The surface that this binder covered on 4a-hydroxytetrahydrobiopterin dehydratase comprised one face of a helix, the exposed edge of a strand, and the loops at either end of that strand.

The target's sequence: MILKELLPYIEKELENFKDWKASEKSITKAFIFDSHINALKFVEAVSLEAISRESFPEIKLSYEKVELAFFSENDSDVFKQIDFIKKIEQFCDCYGLKFAPEKNI

The 64-residue starting binder: NDKDEPTITITPSATPDKNGQQTIRFRAKGGKASKRVKRRAARQRRAALRTIRREQEEFRRRQQ

The two are predicted to dock like this:
Amino acid sequence: MILKELLPYIEKELENFKDWKASEKSITKAFIFDSHINALKFVEAVSLEAISRESFPEIKLSYEKVELAFFSENDSDVFKQIDFIKKIEQFCDCYGLKFAPEKNI
Amino acid sequence: NDKDEPTITITPSATPDKNGQQTIRFRAKGGKASKRVKRRAARQRRAALRTIRREQEEFRRRQQ
């Protein structure tokens, strides 16, 4: 569980990244790619970075969909998780990963 | 004798669930992992993902 006071901070730090959901238990996002192969490439990159950082989301993979869930036991985990999330968002740009269309309006 | 050495292990779900979903969980013990432990975990990760891809492809074919 993270401190309730940290929720506004988490939301502010992630405001420019779509669809991250923060609660006292977790920070989560579902990614829907245009292909199973791109979802796998994403999981390859995320899992390697997790090992390097020793910050381990739960990763759920179902074909084109990847769900990441970061569970926190203390406040210092949250700061590390936000930094990792920012790197994860860069992976999509860096590897040219395409998402299934979402409504922008 | 590596009982006290930090470890990182990867535990994929054995098979897809009824919705085709598989979960990957890491288990870390003993504090900061060495480069050797991290390299071993990176290899385990690749192997686990190859298996998951194969199982998901098989599961989808059976649903047709």
């Amino acid at each position: 569980m993270i401190l309730k006071e940290l929720l506004p901070y988490i939301e502010k730090e992630l405001e420019n990244f779509k669809d991250w959901k923060a609660s006292e238990k977790s920070i989560t996002k579902a990614f829907i790619f245009d292909s199973h192969i791109n979802a796998l490439k994403f999981v390859e990159a995320v899992s390697l970075e997790a090992i390097s950082r020793e910050s381990f989301p739960e990763i759920k993979l179902s074909y084109e969909k990847v769900e990441l869930a970061f569970f926190s036991e203390n406040d210092s985990d949250v700061f590390k998780q936000i930094d990792f999330i920012k790197k994860i968002e860069q992976f999509c740009d860096c590897y040219g990963l395409k998402f299934a269309p979402e409504k922008n309006i | 004798n590596d009982k006290d050495e930090p470890t990182i292990t990867i535990t994929p779900s054995a098979t897809p669930d009824k919705n085709g979903q598989q979960t990957i969980r890491f288990r870390a013990k003993g504090g900061k992992a060495s480069k050797r432990v991290k390299r071993r975990a990176a290899r385990q990760r690749r192997a686990a993902l190859r298996t998951i891809r194969r199982e998901q492809e098989e599961f989808r074919r059976r649903q047709q």

In the starting model, the binder's second strand paired with the target's through backbone hydrogen bonds to Ile59 and Leu61. The binder's helix ran along the target's, from Ser52 back toward His36. Every structure and change in binding described here was computed, and none was measured. Each variant was built on the best design so far, the incumbent, and compared with it.

## T7G and Q44A

The interaction made by the T7G, Q44A variant was predicted to keep the incumbent's strength. Neither binder position touched the target steadily, before or after. Binder Arg45 lost its salt bridge to target Glu44 at no evident cost, and the starting design stayed in place.

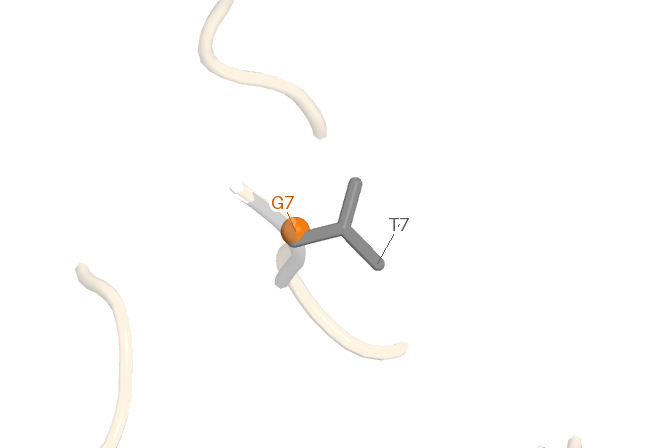
T7G, with no target residue close enough to draw; close-ups show old side chains gray, new ones orange and target residues blue. Here and below, any dashes link polar atoms that lie close in one sampled model; some don't hold up in repeat predictions, and the text doesn't count them.

## F26V and L49V

With F26V and L49V present, the binder's predicted hold loosened sharply. Phe26 had rested against the target's Ser47, Ile51 and Phe56, and Leu49 against its Val43 and Glu44. Two smaller side chains may have left those surfaces poorly covered, but the variant could not be placed reliably enough to tell.

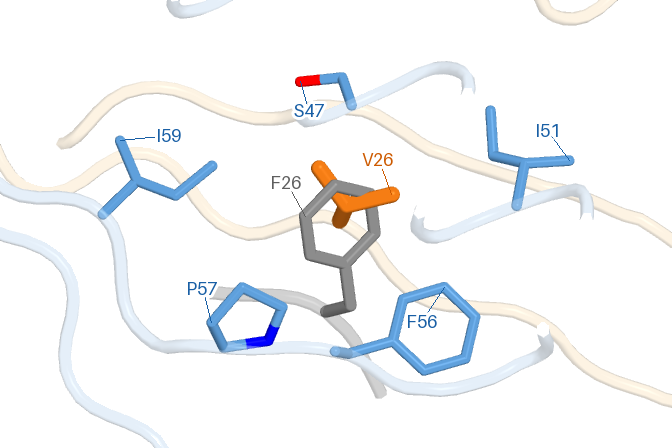
F26V beside target Ser47, Ile51 and Phe56.

## T23R and R46D

Taken together, T23R and R46D appeared strongly to disfavor binding in the model. Thr23 had lain against the target's Glu58 and Lys60, while Arg46 grazed its Glu44. Arginine near a lysine and aspartate near a glutamate could both be repelled, though without a trustworthy pose this remained conjecture.

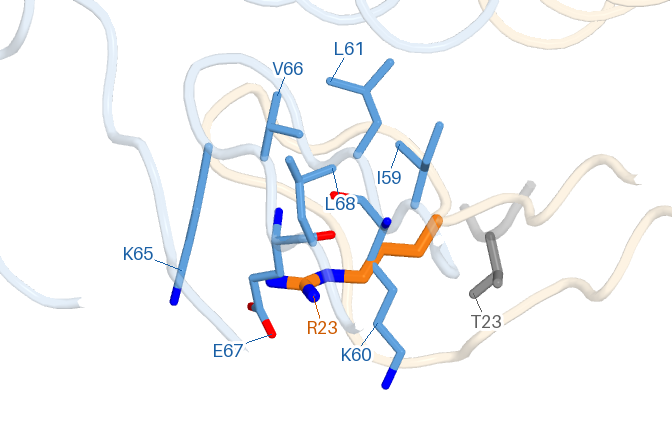
T23R, laid onto the incumbent's pose, near target Ile59, Lys60 and Glu67.

## G20A and I24V

The G20A, I24V variant lost a great deal of predicted strength. Gly20 had skimmed target residues Leu61 to Tyr63, and Ile24 had met target Ile59 with both backbone and side chain. No convincing complex emerged. Alanine might have strained the binder's loop, or valine might have left a gap.

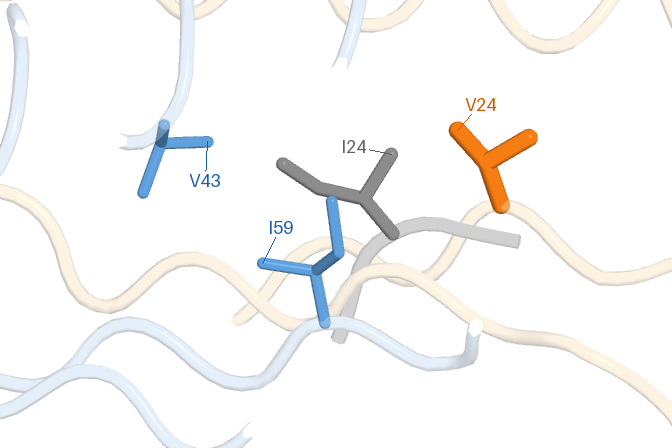
I24V beside target Val43 and Ile59.

## I24F and R45E

Given I24F and R45E, the modelled hold weakened. Phe24 kept the contacts with target Ile59 and also reached Val43. Glu45 still hydrogen-bonded to target Ser47, but gave up arginine's packing on Leu48 and Ile51 and its salt bridge to Glu44. An acid near that glutamate was a plausible liability, although binder Arg25 also lost its bridge to target Glu58.

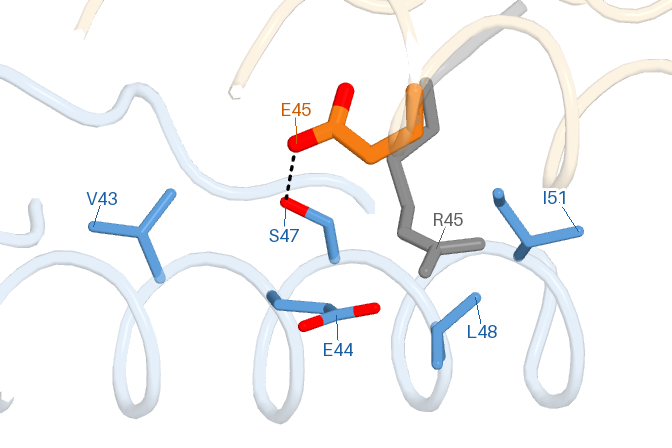
R45E among target Glu44, Ser47, Leu48 and Ile51.

## Q22N and R45L

As a pair, Q22N and R45L appeared to favor predicted binding, and both were carried forward. Asn22 preserved the backbone bond to target Leu61. Leu45 gave up arginine's polar bonds and its reach to Ile51, settling against the target's Glu44, Ser47 and Leu48, while binder Arg46 took over the bridge to Glu44. Leucine may have suited this partly greasy face because it carries no charge to strip of water.

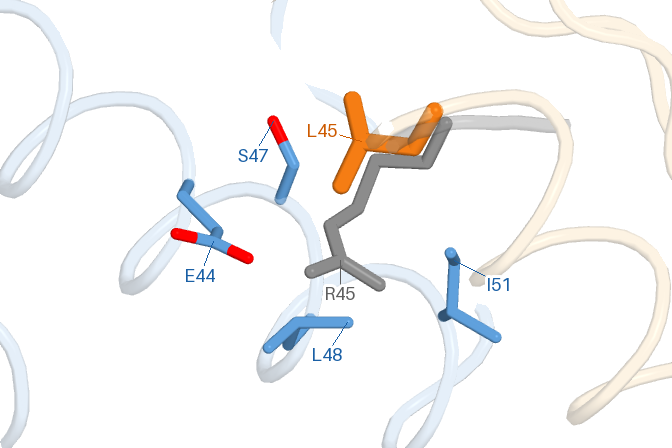
R45L against target Glu44, Ser47 and Leu48.

## F26V and Q63V

The computed interaction of the F26V, Q63V variant fell far below the new incumbent's. Val26 retained the target's Phe56 but reached neither Ser47 nor Ile51. Position 63 lost only a glancing touch on target Tyr63, so the missing ring was the likelier cause.

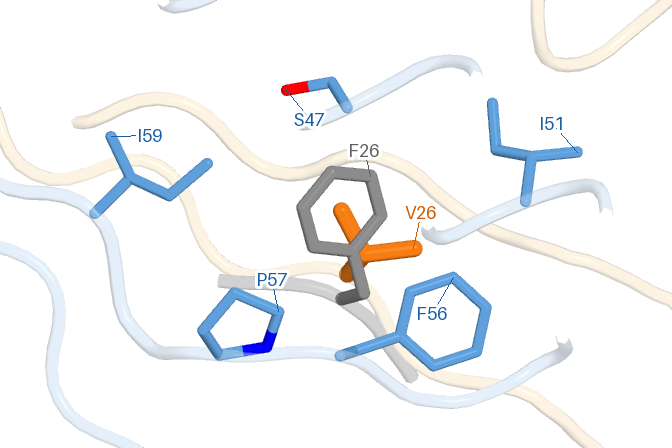
F26V with target Ser47, Ile51 and Phe56.

## N22D and F26I

With N22D and F26I, the predicted grip slackened greatly. Asp22 maintained the backbone bond to target Leu61. Ile26 touched the target's Ser47 and Phe56 but missed Ile51. A branched hydrophobe apparently could not span what the flat ring had, though the new charge at position 22 may also have mattered.

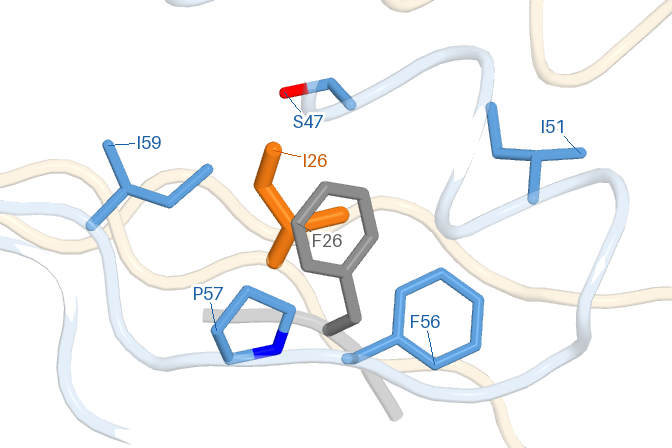
F26I near target Ser47, Ile51 and Phe56.

## N22F and A33M

N22F with A33M appeared neutral for predicted binding, so neither was kept. Phe22 made the same backbone bond to target Leu61, and Met33 added packing to the existing backbone bond with target Glu54. Bonds made by the main chain can survive very different side chains, which may explain the tolerance.

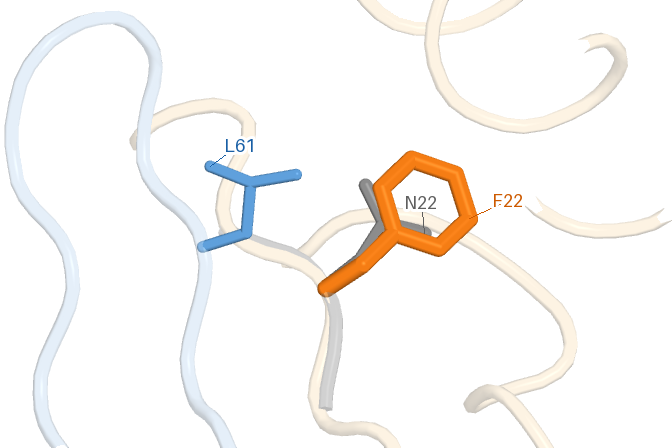
N22F beside target Leu61.

## A28G and A33K

The A28G, A33K variant was computed to match the incumbent, which remained. Gly28 nearly lost the contact alanine had made with target Phe56, while Lys33 added packing and a salt bridge to target Glu54. Either the effects cancelled or both were small.

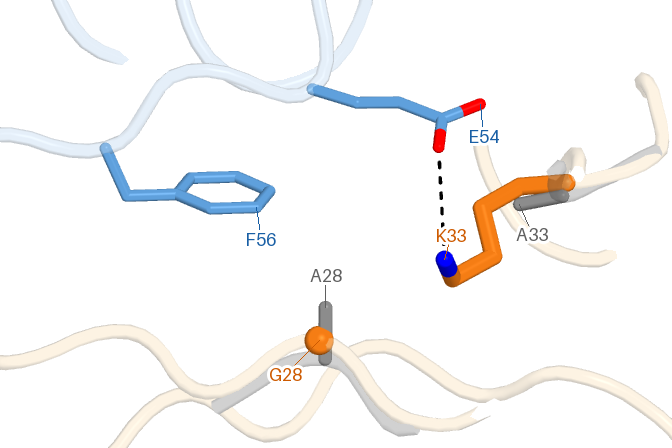
A33K and A28G with target Glu54 and Phe56.

## I8A and F26Y

With I8A and F26Y in place, the predicted hold probably loosened. Ala8 no longer reached target Phe56, although binder Ile10 moved in. Tyr26 kept the ring's contacts and added a hydrogen bond to target Ser47. That bond may not have repaid the cost of burying a hydroxyl, or the isoleucine may have been missed.

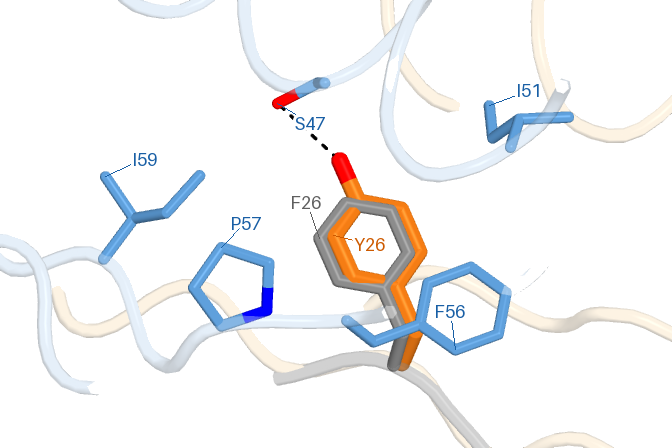
F26Y among target Ser47, Ile51 and Phe56.

## T15A and R60H

Together, T15A and R60H appeared to favor binding in the model, and this variant became the incumbent. Position 15 made no steady contact in either form. His60 stayed against target Tyr63 but gave up arginine's salt bridge to Glu64. Elsewhere, binder Gln21 gained a hydrogen bond to target Glu67, and binder Gln56 traded its hydrogen bond to target His36 for packing. These shifts did not single out a cause.

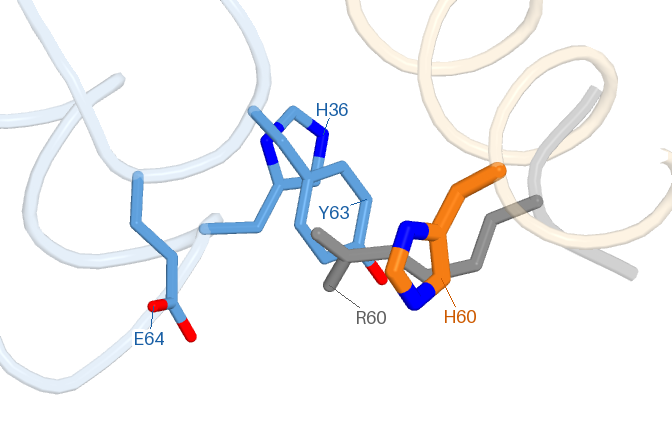
R60H near target His36, Tyr63 and Glu64.

## P12T and E55Q

The P12T, E55Q variant gained predicted strength, and both edits were retained. Neither position had a steady partner on the target, so direct contacts did not explain the gain, though binder Phe26 firmed up its packing on target Ile51. Threonine restored a backbone amide that proline lacks, which might have steadied the first strand.

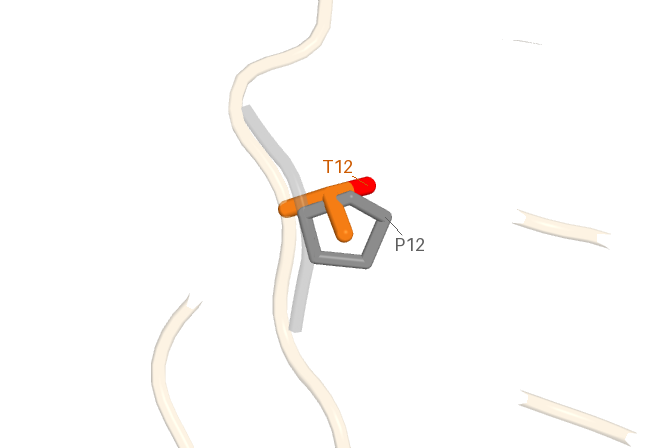
P12T, with no target residue near enough to be shown.

## Q21M and R46K

With Q21M and R46K present, the modelled hold stayed about the same, and the incumbent stood. Met21 exchanged the hydrogen bond to target Glu67 for broader packing across Lys60, Leu61, Ser62 and Glu67. Lys46 leaned on target Glu44, which arginine had by then only brushed. The extra contact brought no evident benefit.

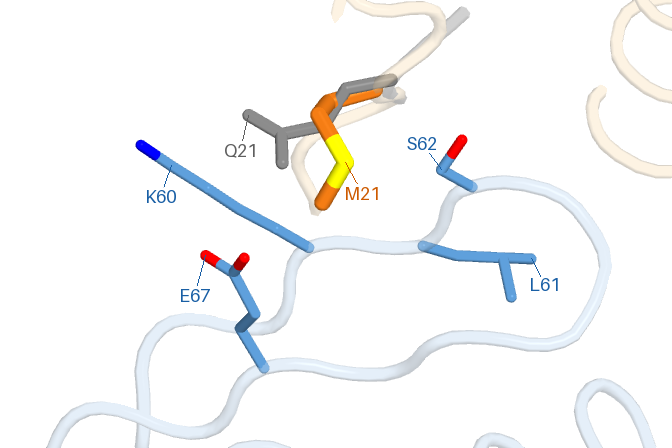
Q21M beside target Lys60, Leu61, Ser62 and Glu67.

## E57F and H60Y

E57F with H60Y appeared to leave predicted binding unchanged, and neither was adopted. Glu57 had pressed on target His36, whereas Phe57 only grazed His36 and Tyr63. Tyr60 kept the contact with target Tyr63 and added Ser62. This end of the helix seemed to accept larger rings without rewarding them.

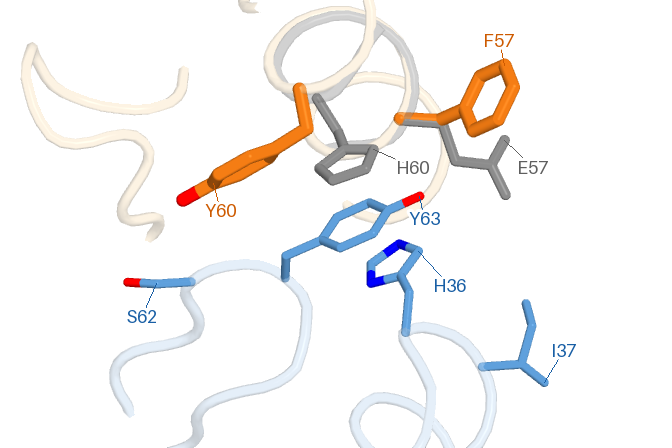
H60Y and E57F near target His36, Ser62 and Tyr63.

## G31L and A41L

The G31L, A41L variant lost strength in the prediction. Leu31 hardly touched target Glu54, just as glycine had, and Leu41 met target Ile51, as alanine had. The contacts offered no clear reason; crowding against Ile51 or reduced loop flexibility were both possible.

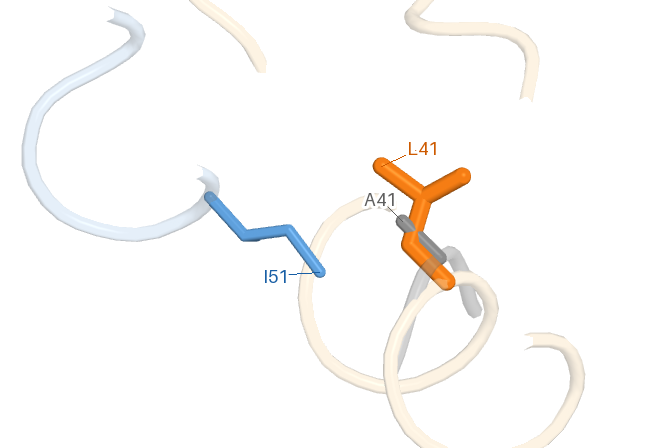
A41L against target Ile51.

## I24W and A33H

Once I24W and A33H were introduced, the computed hold loosened drastically. Trp24 kept its backbone bond to target Ile59 and packed against Val43, Ile59 and Leu61. His33 added a hydrogen bond and packing with target Glu54. Since position 33 had accepted long side chains, suspicion fell on tryptophan, perhaps too bulky to sit comfortably between the target's helix and strand.

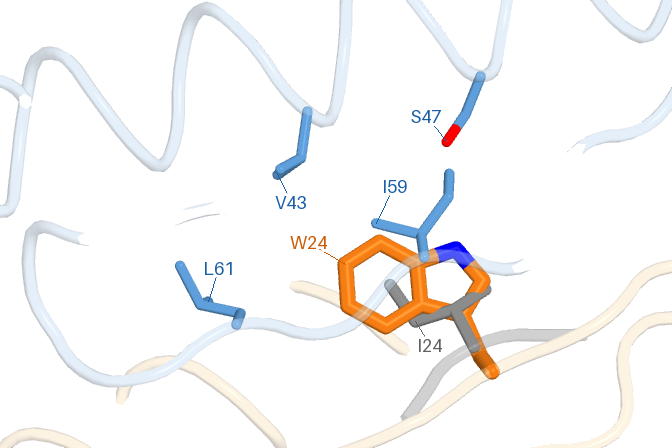
I24W among target Val43, Ile59 and Leu61.

## L45R and E57N

Taken together, L45R and E57N appeared to disfavor predicted binding. Arg45 regained the target's Ile51 and hydrogen-bonded to Ser47 and the backbone of Glu44. Asn57 replaced packing on target His36 with a hydrogen bond. The result fitted a preference for leucine at position 45, although that edit was never tested alone.

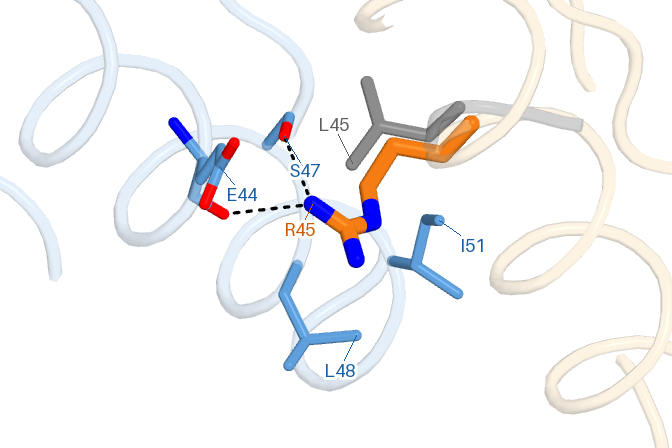
L45R beside target Glu44, Ser47, Leu48 and Ile51.

## What the target asked of a binder

The best design carried P12T, T15A, Q22N, R45L, E55Q and R60H. It had a confidently modelled interface and was predicted to bind far better than the start.

Its sequence: NDKDEPTITITTSAAPDKNGQNTIRFRAKGGKASKRVKRRAARQLRAALRTIRRQQEEFHRRQQ

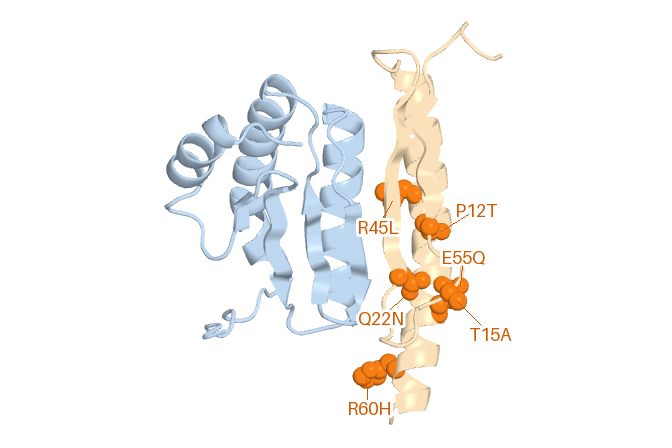
The final complex, with the target pale blue, the binder pale orange and side chains that differ from the start as orange spheres.

The predictions favored a binder strand that paired, through positions 22 and 24, with the target's Leu61 and Ile59. Beside it they favored phenylalanine at 26, spanning target Ser47, Ile51 and Phe56 with support from binder Ile8, and leucine at 45 against target Ser47 and Leu48. Binder Arg25, Lys38 and Gln56 supplied polar bonds to target Glu58, Ser52 and Tyr63 respectively, though none was edited. Positions 21, 22, 33 and 60 accepted varied side chains.

Because edits came in pairs, the cautions were inferences. The predictions argued against smaller side chains at 26, any tested replacement for Ile24, a charge at 45 and, less clearly, added bulk at 31 or 41. Extra hydrogen bonds and salt bridges did not reliably improve predicted binding, and a close fit over the target's hydrophobic patch seemed to matter more.